The starting design is an 86-residue minibinder that lies along the edge of a β-sheet in its target, a PQQ-like domain protein from Leptospira.

Target sequence: MVIHRYDSEGKQLWKKKLGSPNVEDMAISILKLSDGNLLLSGGISGPSSQAVWLLKFSPKGETIWETKQRLGGHNFMGPIIESPDQGFFGVLSDGEGPMIVVKFDSNGRKIWEKKHSQRLYMANKILKNDKGYVILSYTKKKPAQYIDALLIQMDWDGNVSKEALRKNFP

Starting binder sequence: MEIDDTIQLYAKINGNVEEVVSIILEKLSEVPKDKGILVTIKFGKEIKVEIAQKIIKEVKKKTGRDIEWIFVSSKKPNEIFLTLLN

Modelled complex:
């Protein structure tokens, strides 16, 4: 994988080769972090290994740290956001299984994961507010023809504190 | 109470410069002008500097905004991710 950085006028600032030669990149996303650095999140798939990939790098393209972790068998993170402690909070969602939330430290290492087995949700987006994380998701419930939009408020420890259900569209 | 939101937008495109610019402009119209923005574009192969520059210059010309740009080149062809950050 190669990353190219350009300024707003189109001047190439740097070019850097990242990742292992045998790694297939998956759905990649990049966050700008509160310390001015960047986080790359995604999946790494190869002939013999699959991992959730987190890479922190400087605005100049220098690698700060890199982690490759098997989290619930998924190849990549779903939505991920920076926590107030400069760690990260993300959701692993395959659309059919329970919602799994994961907390990482500021070095991208897993601190904990929590499985919400009674919540079969597809997480689309994570927001923050003064109480914790807000997860925008969809659920499939009985009767099976309905798909409901769901807002899930979690505290900073990943515990559900409130849910707001909106019934599906006619 | 405020919600701190990082906007990440995905678009599958054919890699045509005009189409890429059009999608970026549409998404930028949803973002307040006082917000910092990182646009990330993923190509299926190493992007030519000239193509990247065309995209950047057209967006600058039409919006006047200062935007951070990252282009990601991978082995898989023909997917473009646009990530807009507040």
């Amino acid at each position: 994988m190669v990353i190219h950085r350009y300024d707003s006028e189109g001047k190439q600032l740097w070019k850097k080769k990242l990742g292992s030669p045998n790694v297939e990149d998956m759905a990649i996303s990049i966050l700008k972090l509160s310390d001015g650095n960047l986080l790359l999140s995604g999946g790494i798939s190869g002939p013999s290994s699959q991992a959730v990939w987190l890479l922190k790098f400087s605005p100049k393209g220098e690698t700060i740290w890199e982690t490759k972790q098997r989290l619930g068998g998924h190849n990549f993170m779903g939505p991920i956001i920076e926590s107030p402690d400069q760690g990260f909070f993300g959701v692993l969602s395959d659309g059919e299984g329970p919602m799994i939330v994961v907390k990482f430290d500021s070095n991208g290492r897993k601190i904990w994961e929590k499985k919400h087995s009674q919540r079969l949700y597809m997480a689309n987006k994570i927001l923050k507010n003064d109480k914790g994380y807000v997860i925008l998701s969809y659920t499939k419930k009985k009767p099976a023809q309905y798909i409901d939009a769901l807002l899930i408020q979690m505290d900073w420890d990943g515990n559900v504190s409130k849910e707001a259900l909106r019934k599906n569209f006619p | 109470m405020e919600i701190d939101d990082t906007i990440q937008l995905y678009a599958k495109i054919n890699g045509n410069v005009e189409e890429v610019v059009s999608i970026i402009l549409e998404k930028l119209s949803e973002v307040p002008k006082d917000k910092g923005i990182l646009v990330t574009i993923k190509f299926g192969k190493e992007i030519k500097v000239e193509i990247a520059q065309k995209i950047i210059k057209e967006v600058k010309k039409k919006t006047g905004r200062d935007i951070e740009w990252i282009f990601v080149s991978s082995k898989k062809p023909n997917e473009i991710f646009l990530t807009l950050l507040n």

Nothing here is measured: all structures and effects on binding are computed predictions.

The binder's third strand pairs with the target's edge strand, with backbone hydrogen bonds from Trp69, Phe71 and Ser73 to target Tyr6, His4 and Val2, respectively. Its second helix lays Ala52 and Ile56 against target Tyr6. Around these contacts, salt bridges join binder Glu46 to target Lys15, and binder Lys60 to target Glu9. This design is our initial running best.

The first variant changes Ile3 to Leu and Glu68 to Arg. Loop residue Ile3 rests on target Leu127, while Glu68, in the third strand, forms salt bridges with target Arg5 and Lys32. In terms of predicted binding, the pair is a large step backward from the running best. No reliable bound arrangement emerges. Placing arginine beside two positive residues probably causes repulsion, though the two substitutions are not tested separately.

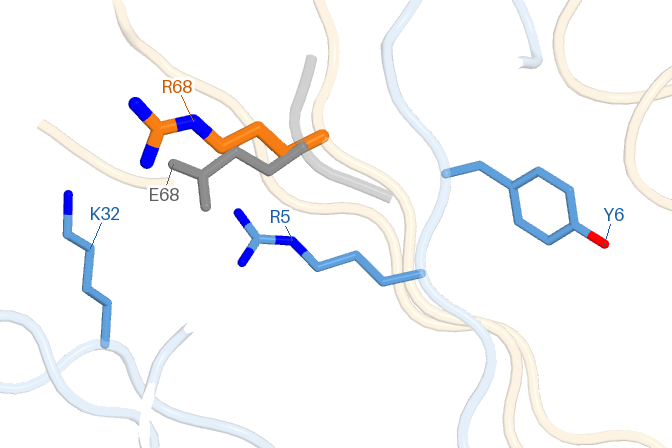
Glu68 to Arg is shown near target Arg5, Tyr6 and Lys32, with the old side chain gray, the new one orange and target residues blue. Throughout, dashed lines are the polar contacts of just the one model drawn; the text follows the consensus of the predictions, so the two can differ.

Again from the starting design, we change Trp69 to Glu. The tryptophan both pairs with the backbone of target Tyr6 and packs against that residue. Against the target, this variant is predicted to perform far worse than the running best. The binder cannot be placed with confidence. Glutamate likely fails to replace the broad aromatic surface, and it is also less suited to a strand.

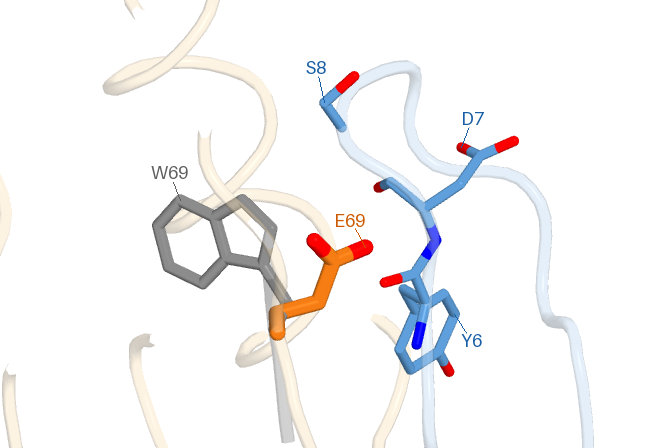
Trp69 to Glu is laid onto the earlier design's pose, beside target Tyr6, Asp7 and Ser8.

Next come Ala52 to Val, at the helix contact with target Tyr6, and Ser73 to Ala, at the backbone pairing with target Val2. The computed verdict is essentially unchanged binding, so neither is kept. Val52 still meets Tyr6, and Ala73 keeps the hydrogen bond while adding packing against Val2. Binder Glu46 loses touch with target His4 and Lys15. A backbone bond needs no serine hydroxyl, which may explain the tolerance.

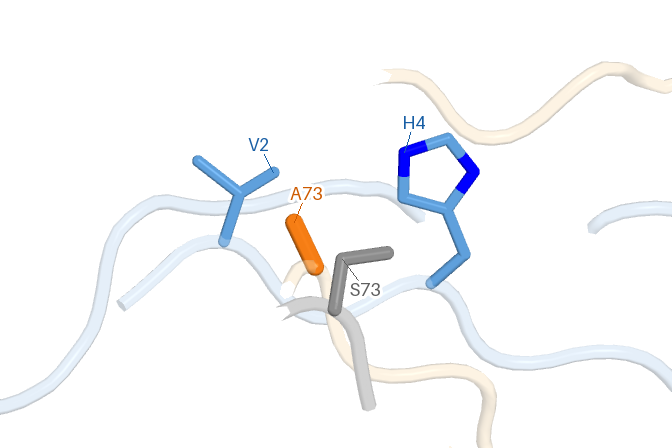
Ser73 to Ala is shown with target Val2 and His4.

Now consider Lys42 to Phe, in the second strand, where the lysine only grazes target Met26 and Ala27. With this substitution, the binder is predicted to bind much more tightly. The ring lies across target Ala27, Ile28 and Ser29, and binder Ser74 gains a hydrogen bond to the Ala27 backbone. A flat, nonpolar side chain probably covers this stretch better than a flexible, charged one. This variant becomes the running best.

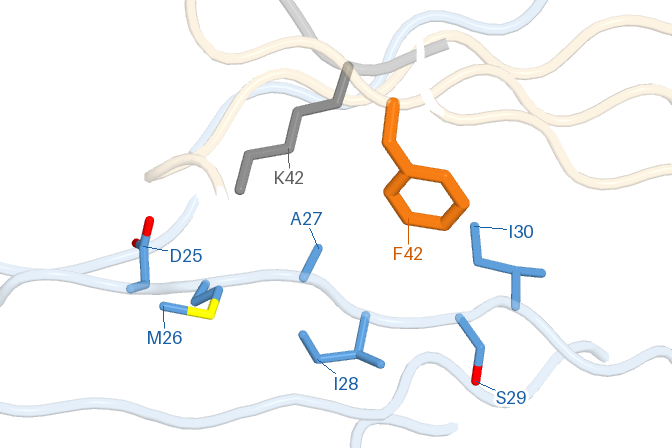
Lys42 to Phe is shown against the target stretch from Asp25 to Ile30.

At the same position, Phe42 to Glu replaces the ring covering target Ala27, Ile28 and Ser29. Under this substitution, the interface is expected to become far weaker. Glu42 merely brushes target Met26, and binder Glu46 loses its contacts with target Val2 and His4, although the binder's N-terminal region gains others. With either charge faring poorly, position 42 seems to call for nonpolar packing. Phe42 stays.

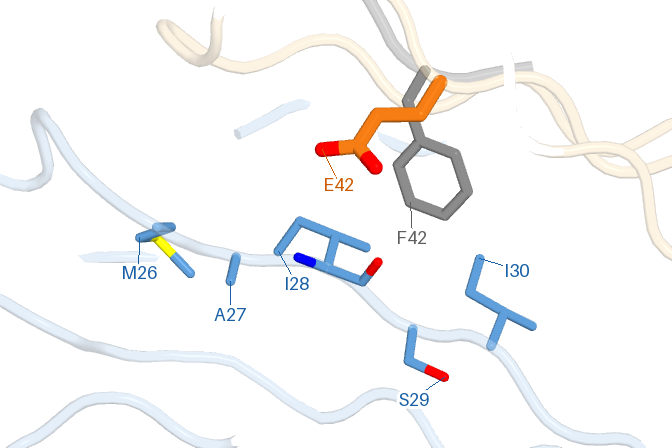
Phe42 to Glu is shown against the target stretch from Met26 to Ile30.

The next variant combines Glu46 to Asp with Phe71 to Tyr. Loop residue Glu46 touches target Val2, hydrogen-bonds to His4 and forms a salt bridge with Lys15, while Phe71 pairs with target His4 and leans on Tyr6. In the modelled complex, this variant binds less favorably than the running best and is set aside. Tyr71 preserves its predecessor's contacts, but Asp46 makes no lasting ones. Aspartate's shorter reach could be responsible, as could the added tyrosine hydroxyl.

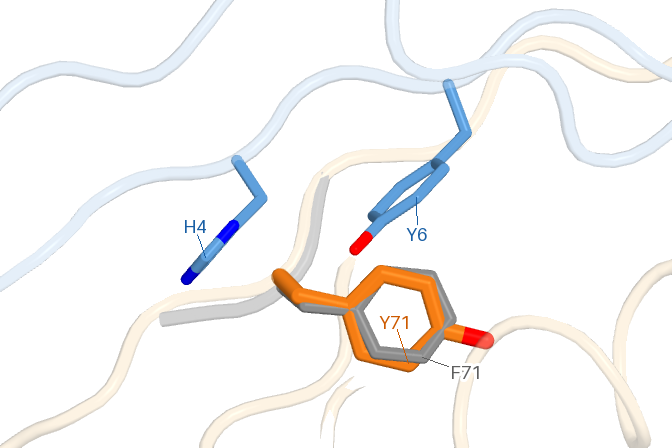
Phe71 to Tyr is shown with target His4 and Tyr6.

Three substitutions now come together: Glu30 to Lys in the first helix, and Glu79 to His and Phe81 to Leu in the fourth strand. Neither glutamate consistently touches the target, while Phe81 rests on target Ile28. In terms of predicted binding, the set is an improvement over the running best, and all three are carried forward. His79 packs against Ile28 and hydrogen-bonds to its backbone, Leu81 meets target Ser29, and Lys30 stays out of contact. Binder Phe42 and Val72 also reach target Leu40, while binder Glu46 lets go of target His4. A better fit of the fourth strand is plausible, but no single substitution can take the credit.

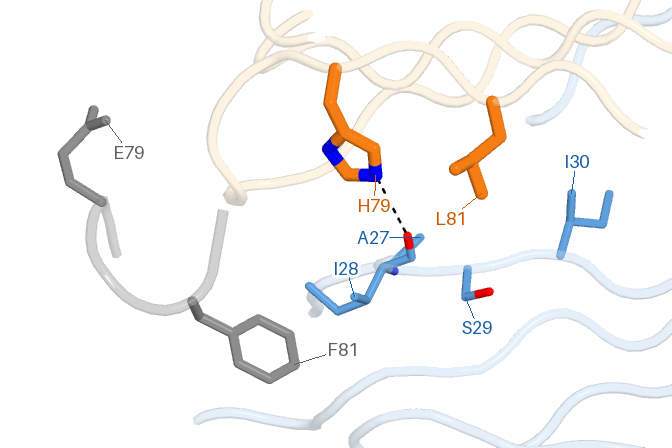
Phe81 to Leu and Glu79 to His are shown near target Ala27 through Ile30, with the old binder laid onto the new pose.

We then change Lys76 to Gly and Leu85 to Trp. Lys76, in the loop after the third strand, lies against target Met26, and Leu85, in the fourth strand, against target Lys32. The computed verdict is improved binding, making this the running best. Gly76 only skims target Asp25, Met26 and Ala27, and Trp85 keeps the Lys32 contact. These contacts do not explain the gain. Glycine might ease the loop's turn, or the indole might suit the lysine's positive charge.

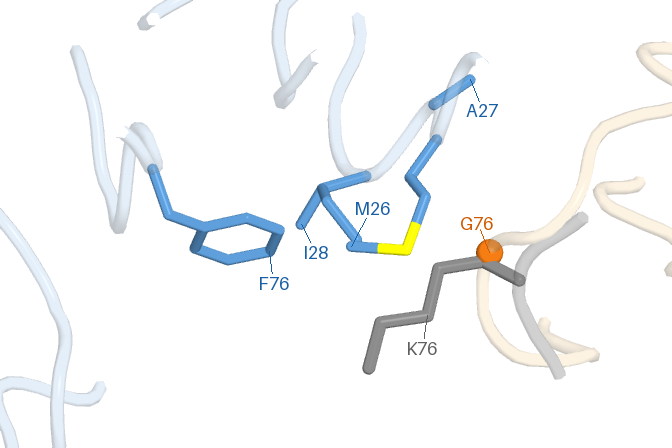
Binder Lys76 to Gly is shown with the target's Met26, Ala27, Ile28 and Phe76.

Another variant joins Lys60 to Arg, Val72 to Leu and His79 to Phe. Helix residue Lys60 pairs with target Glu9, third-strand Val72 touches target Met1 and Leu40, and His79 bonds to the backbone of target Ile28. With these substitutions, the binder is predicted to bind less tightly, so none is kept. Arg60 retains the salt bridge and adds a hydrogen bond to target Ser8, and Leu72 additionally reaches target Ile3 and Ala27. However, Phe79 packs without the hydrogen bond, and binder Phe42 loses target Ile30 and Leu40. The missing bond, or crowding by the larger leucine, may outweigh the gains.

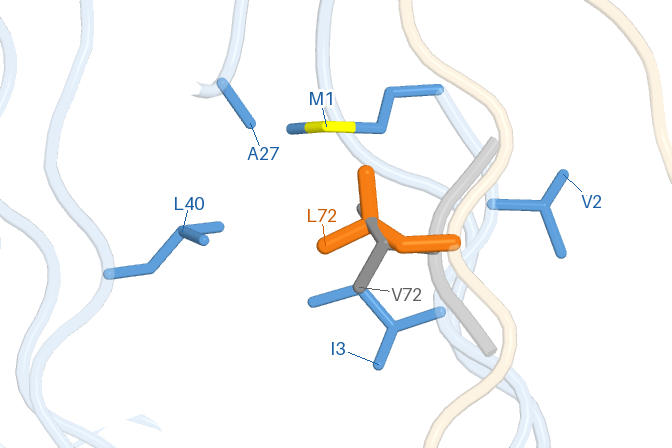
Val72 to Leu is shown among target Met1, Val2, Ile3, Ala27 and Leu40.

Glu46 to Asp now appears alone, in a design where the glutamate's only partner is target Lys15. The interface is expected to become neither stronger nor weaker, and Glu46 stays. Aspartate makes the same salt bridge, so either acid seems adequate here. This casts some suspicion on Tyr71 in the earlier pair, although Glu46 had more contacts to lose in that design.

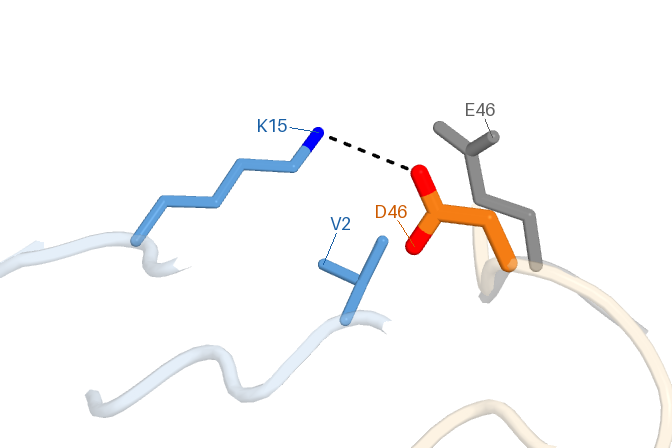
Glu46 to Asp is shown with target Val2 and Lys15.

Ile3 to Glu alters a loop residue that, in the running best, has no persistent target contact. In the modelled complex, this variant binds about as favorably as the running best. Glu3 finds no steady partner either, which likely explains the indifference. Ile3 is retained.

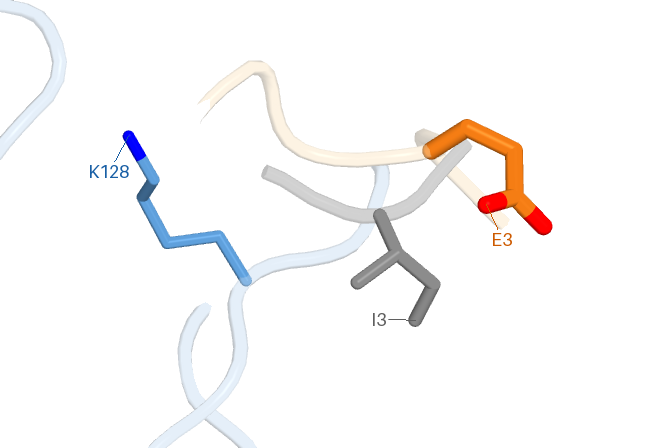
Ile3 to Glu is shown with target Lys128.

Take Ser74 to Pro, just past the third strand. The serine nestles against target Met1, Met26 and Ala27 and hydrogen-bonds to the Ala27 backbone. For predicted binding, this is a large step backward from the running best. Pro74 still touches Met1 and Ala27 but lacks the bond, and binder Phe42 and Pro77 lose packing. Proline cannot donate a hydrogen bond, and its rigid ring may also distort the loop.

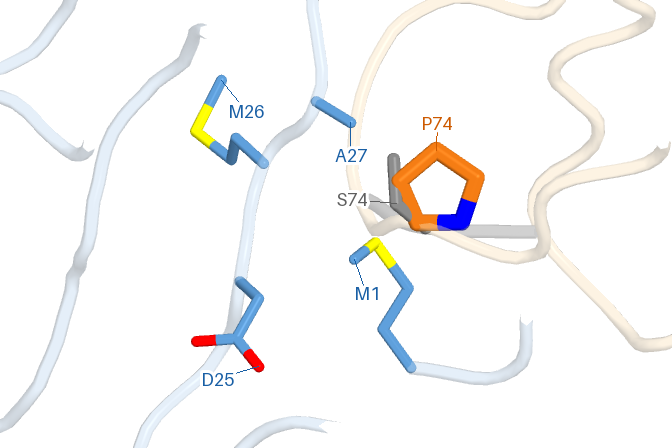
Ser74 to Pro is shown with target Met1, Asp25, Met26 and Ala27.

Returning to the running best, we change that same Ser74 to Val, along with Leu81 to Met at the contact with target Ser29. This variant is predicted to perform worse against the target and is dropped. Met81 extends to target Ile30. Val74 keeps the serine's packing partners but not its hydrogen bond, and binder Lys75 loses a backbone bond to target Asp25. Together with the proline result, this suggests that the small, hydrogen-bonding serine positions the loop, though Met81 may share the blame.

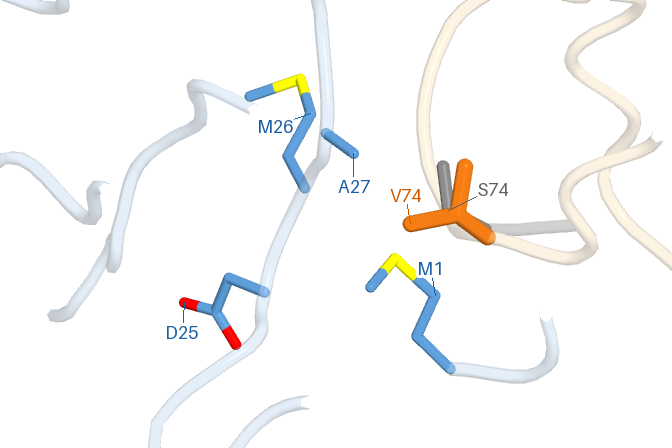
Ser74 to Val is shown with target Met1, Asp25, Met26 and Ala27.

One residue along, Lys75 to Leu replaces a lysine that lies against target Glu24 and pairs with the backbone of Asp25. The computed verdict is about the same binding, and Lys75 stays. Leucine preserves both contacts, so the positive charge appears dispensable.

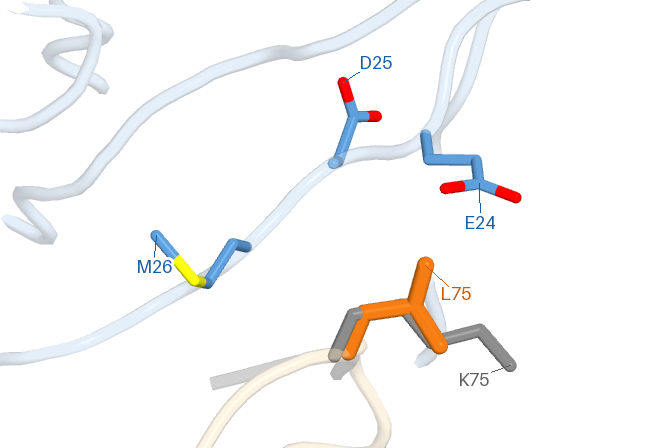
Lys75 to Leu is shown with target Glu24, Asp25 and Met26.

In the binder's second strand, Leu38 to Glu changes a residue that scarcely reaches the target's own Leu38. With this substitution, the binder is predicted to bind about as tightly as before, and it is not adopted. Glu38 forms salt bridges with target Arg5 and Lys32, while binder Ile70 loses its packing on Arg5. Exposed salt bridges often only repay the cost of shedding water, which may be the case here.

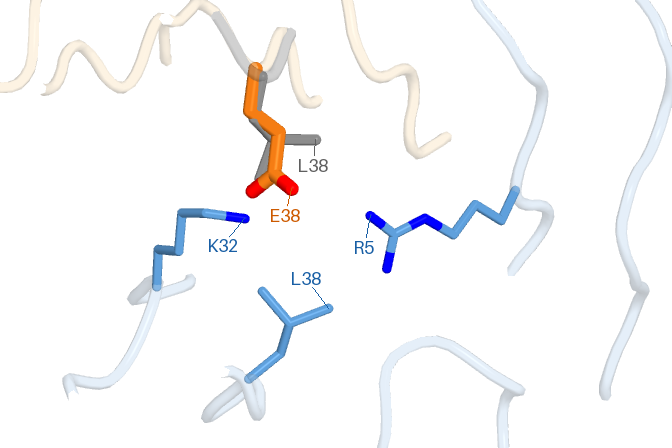
Binder Leu38 to Glu is shown with target Arg5, Lys32 and Leu38.

In the second helix, we change Val49 to Thr and Ala52 to Ile, at contacts with target Gln12 and Tyr6, respectively. Under this pair, the interface is expected to be neither stronger nor weaker, so neither is kept. Thr49 leaves Gln12 and just brushes Tyr6, while Ile52 maintains the Tyr6 packing. Extra bulk at position 52 seems to be accommodated without evident benefit.

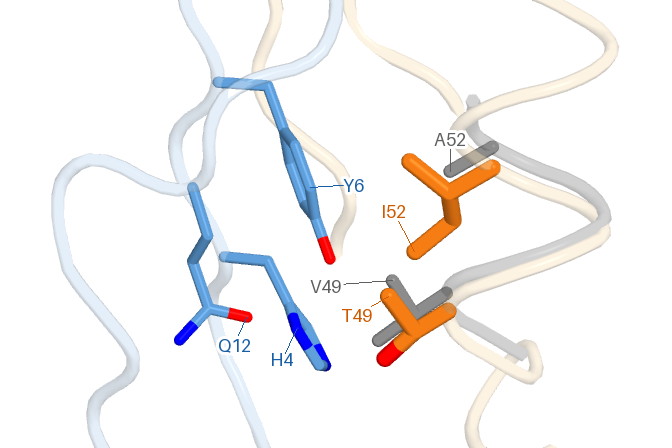
Ala52 to Ile and Val49 to Thr are shown with target His4, Tyr6 and Gln12.

The best design overall carries Glu30 to Lys, Lys42 to Phe, Lys76 to Gly, Glu79 to His, Phe81 to Leu and Leu85 to Trp. It is predicted to bind far better than the start, with a confidently modelled interface.

Final binder sequence: MEIDDTIQLYAKINGNVEEVVSIILEKLSKVPKDKGILVTIFFGKEIKVEIAQKIIKEVKKKTGRDIEWIFVSSKGPNHILLTLWN

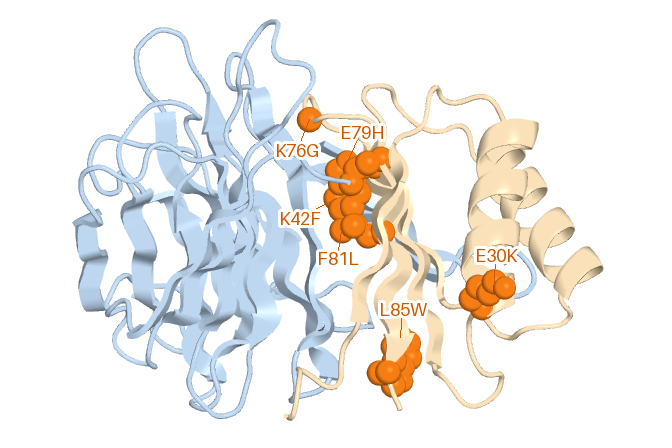
The whole final complex is shown with the target pale blue, the binder pale orange and side chains that differ from the start as orange spheres.

For this target, the predictions favor a binder strand paired with the edge from target Val2 to Tyr6, with aromatic Trp69 and Phe71 against the tyrosine and acidic Glu68 facing target Arg5. They also favor covering target Ala27 through Ile30. The clearest gain is a nonpolar ring at binder position 42. Nearby, binder Ser74 and His79 hydrogen-bond to the target backbone, with firmer evidence for the serine. Binder Gly76, Leu81 and Trp85 are supported only as parts of combinations.

The predictions disfavor charge at binder position 42, glutamate at 69, proline and probably valine at 74, and probably positive charge at 68. Binder positions 38, 49, 52, 73 and 75 tolerate the substitutions tried, as do 3 and 46 when changed alone. Additional contacts do not by themselves improve predicted binding, so preserve the aromatic packing and the hydrogen bonds to the target's backbone first.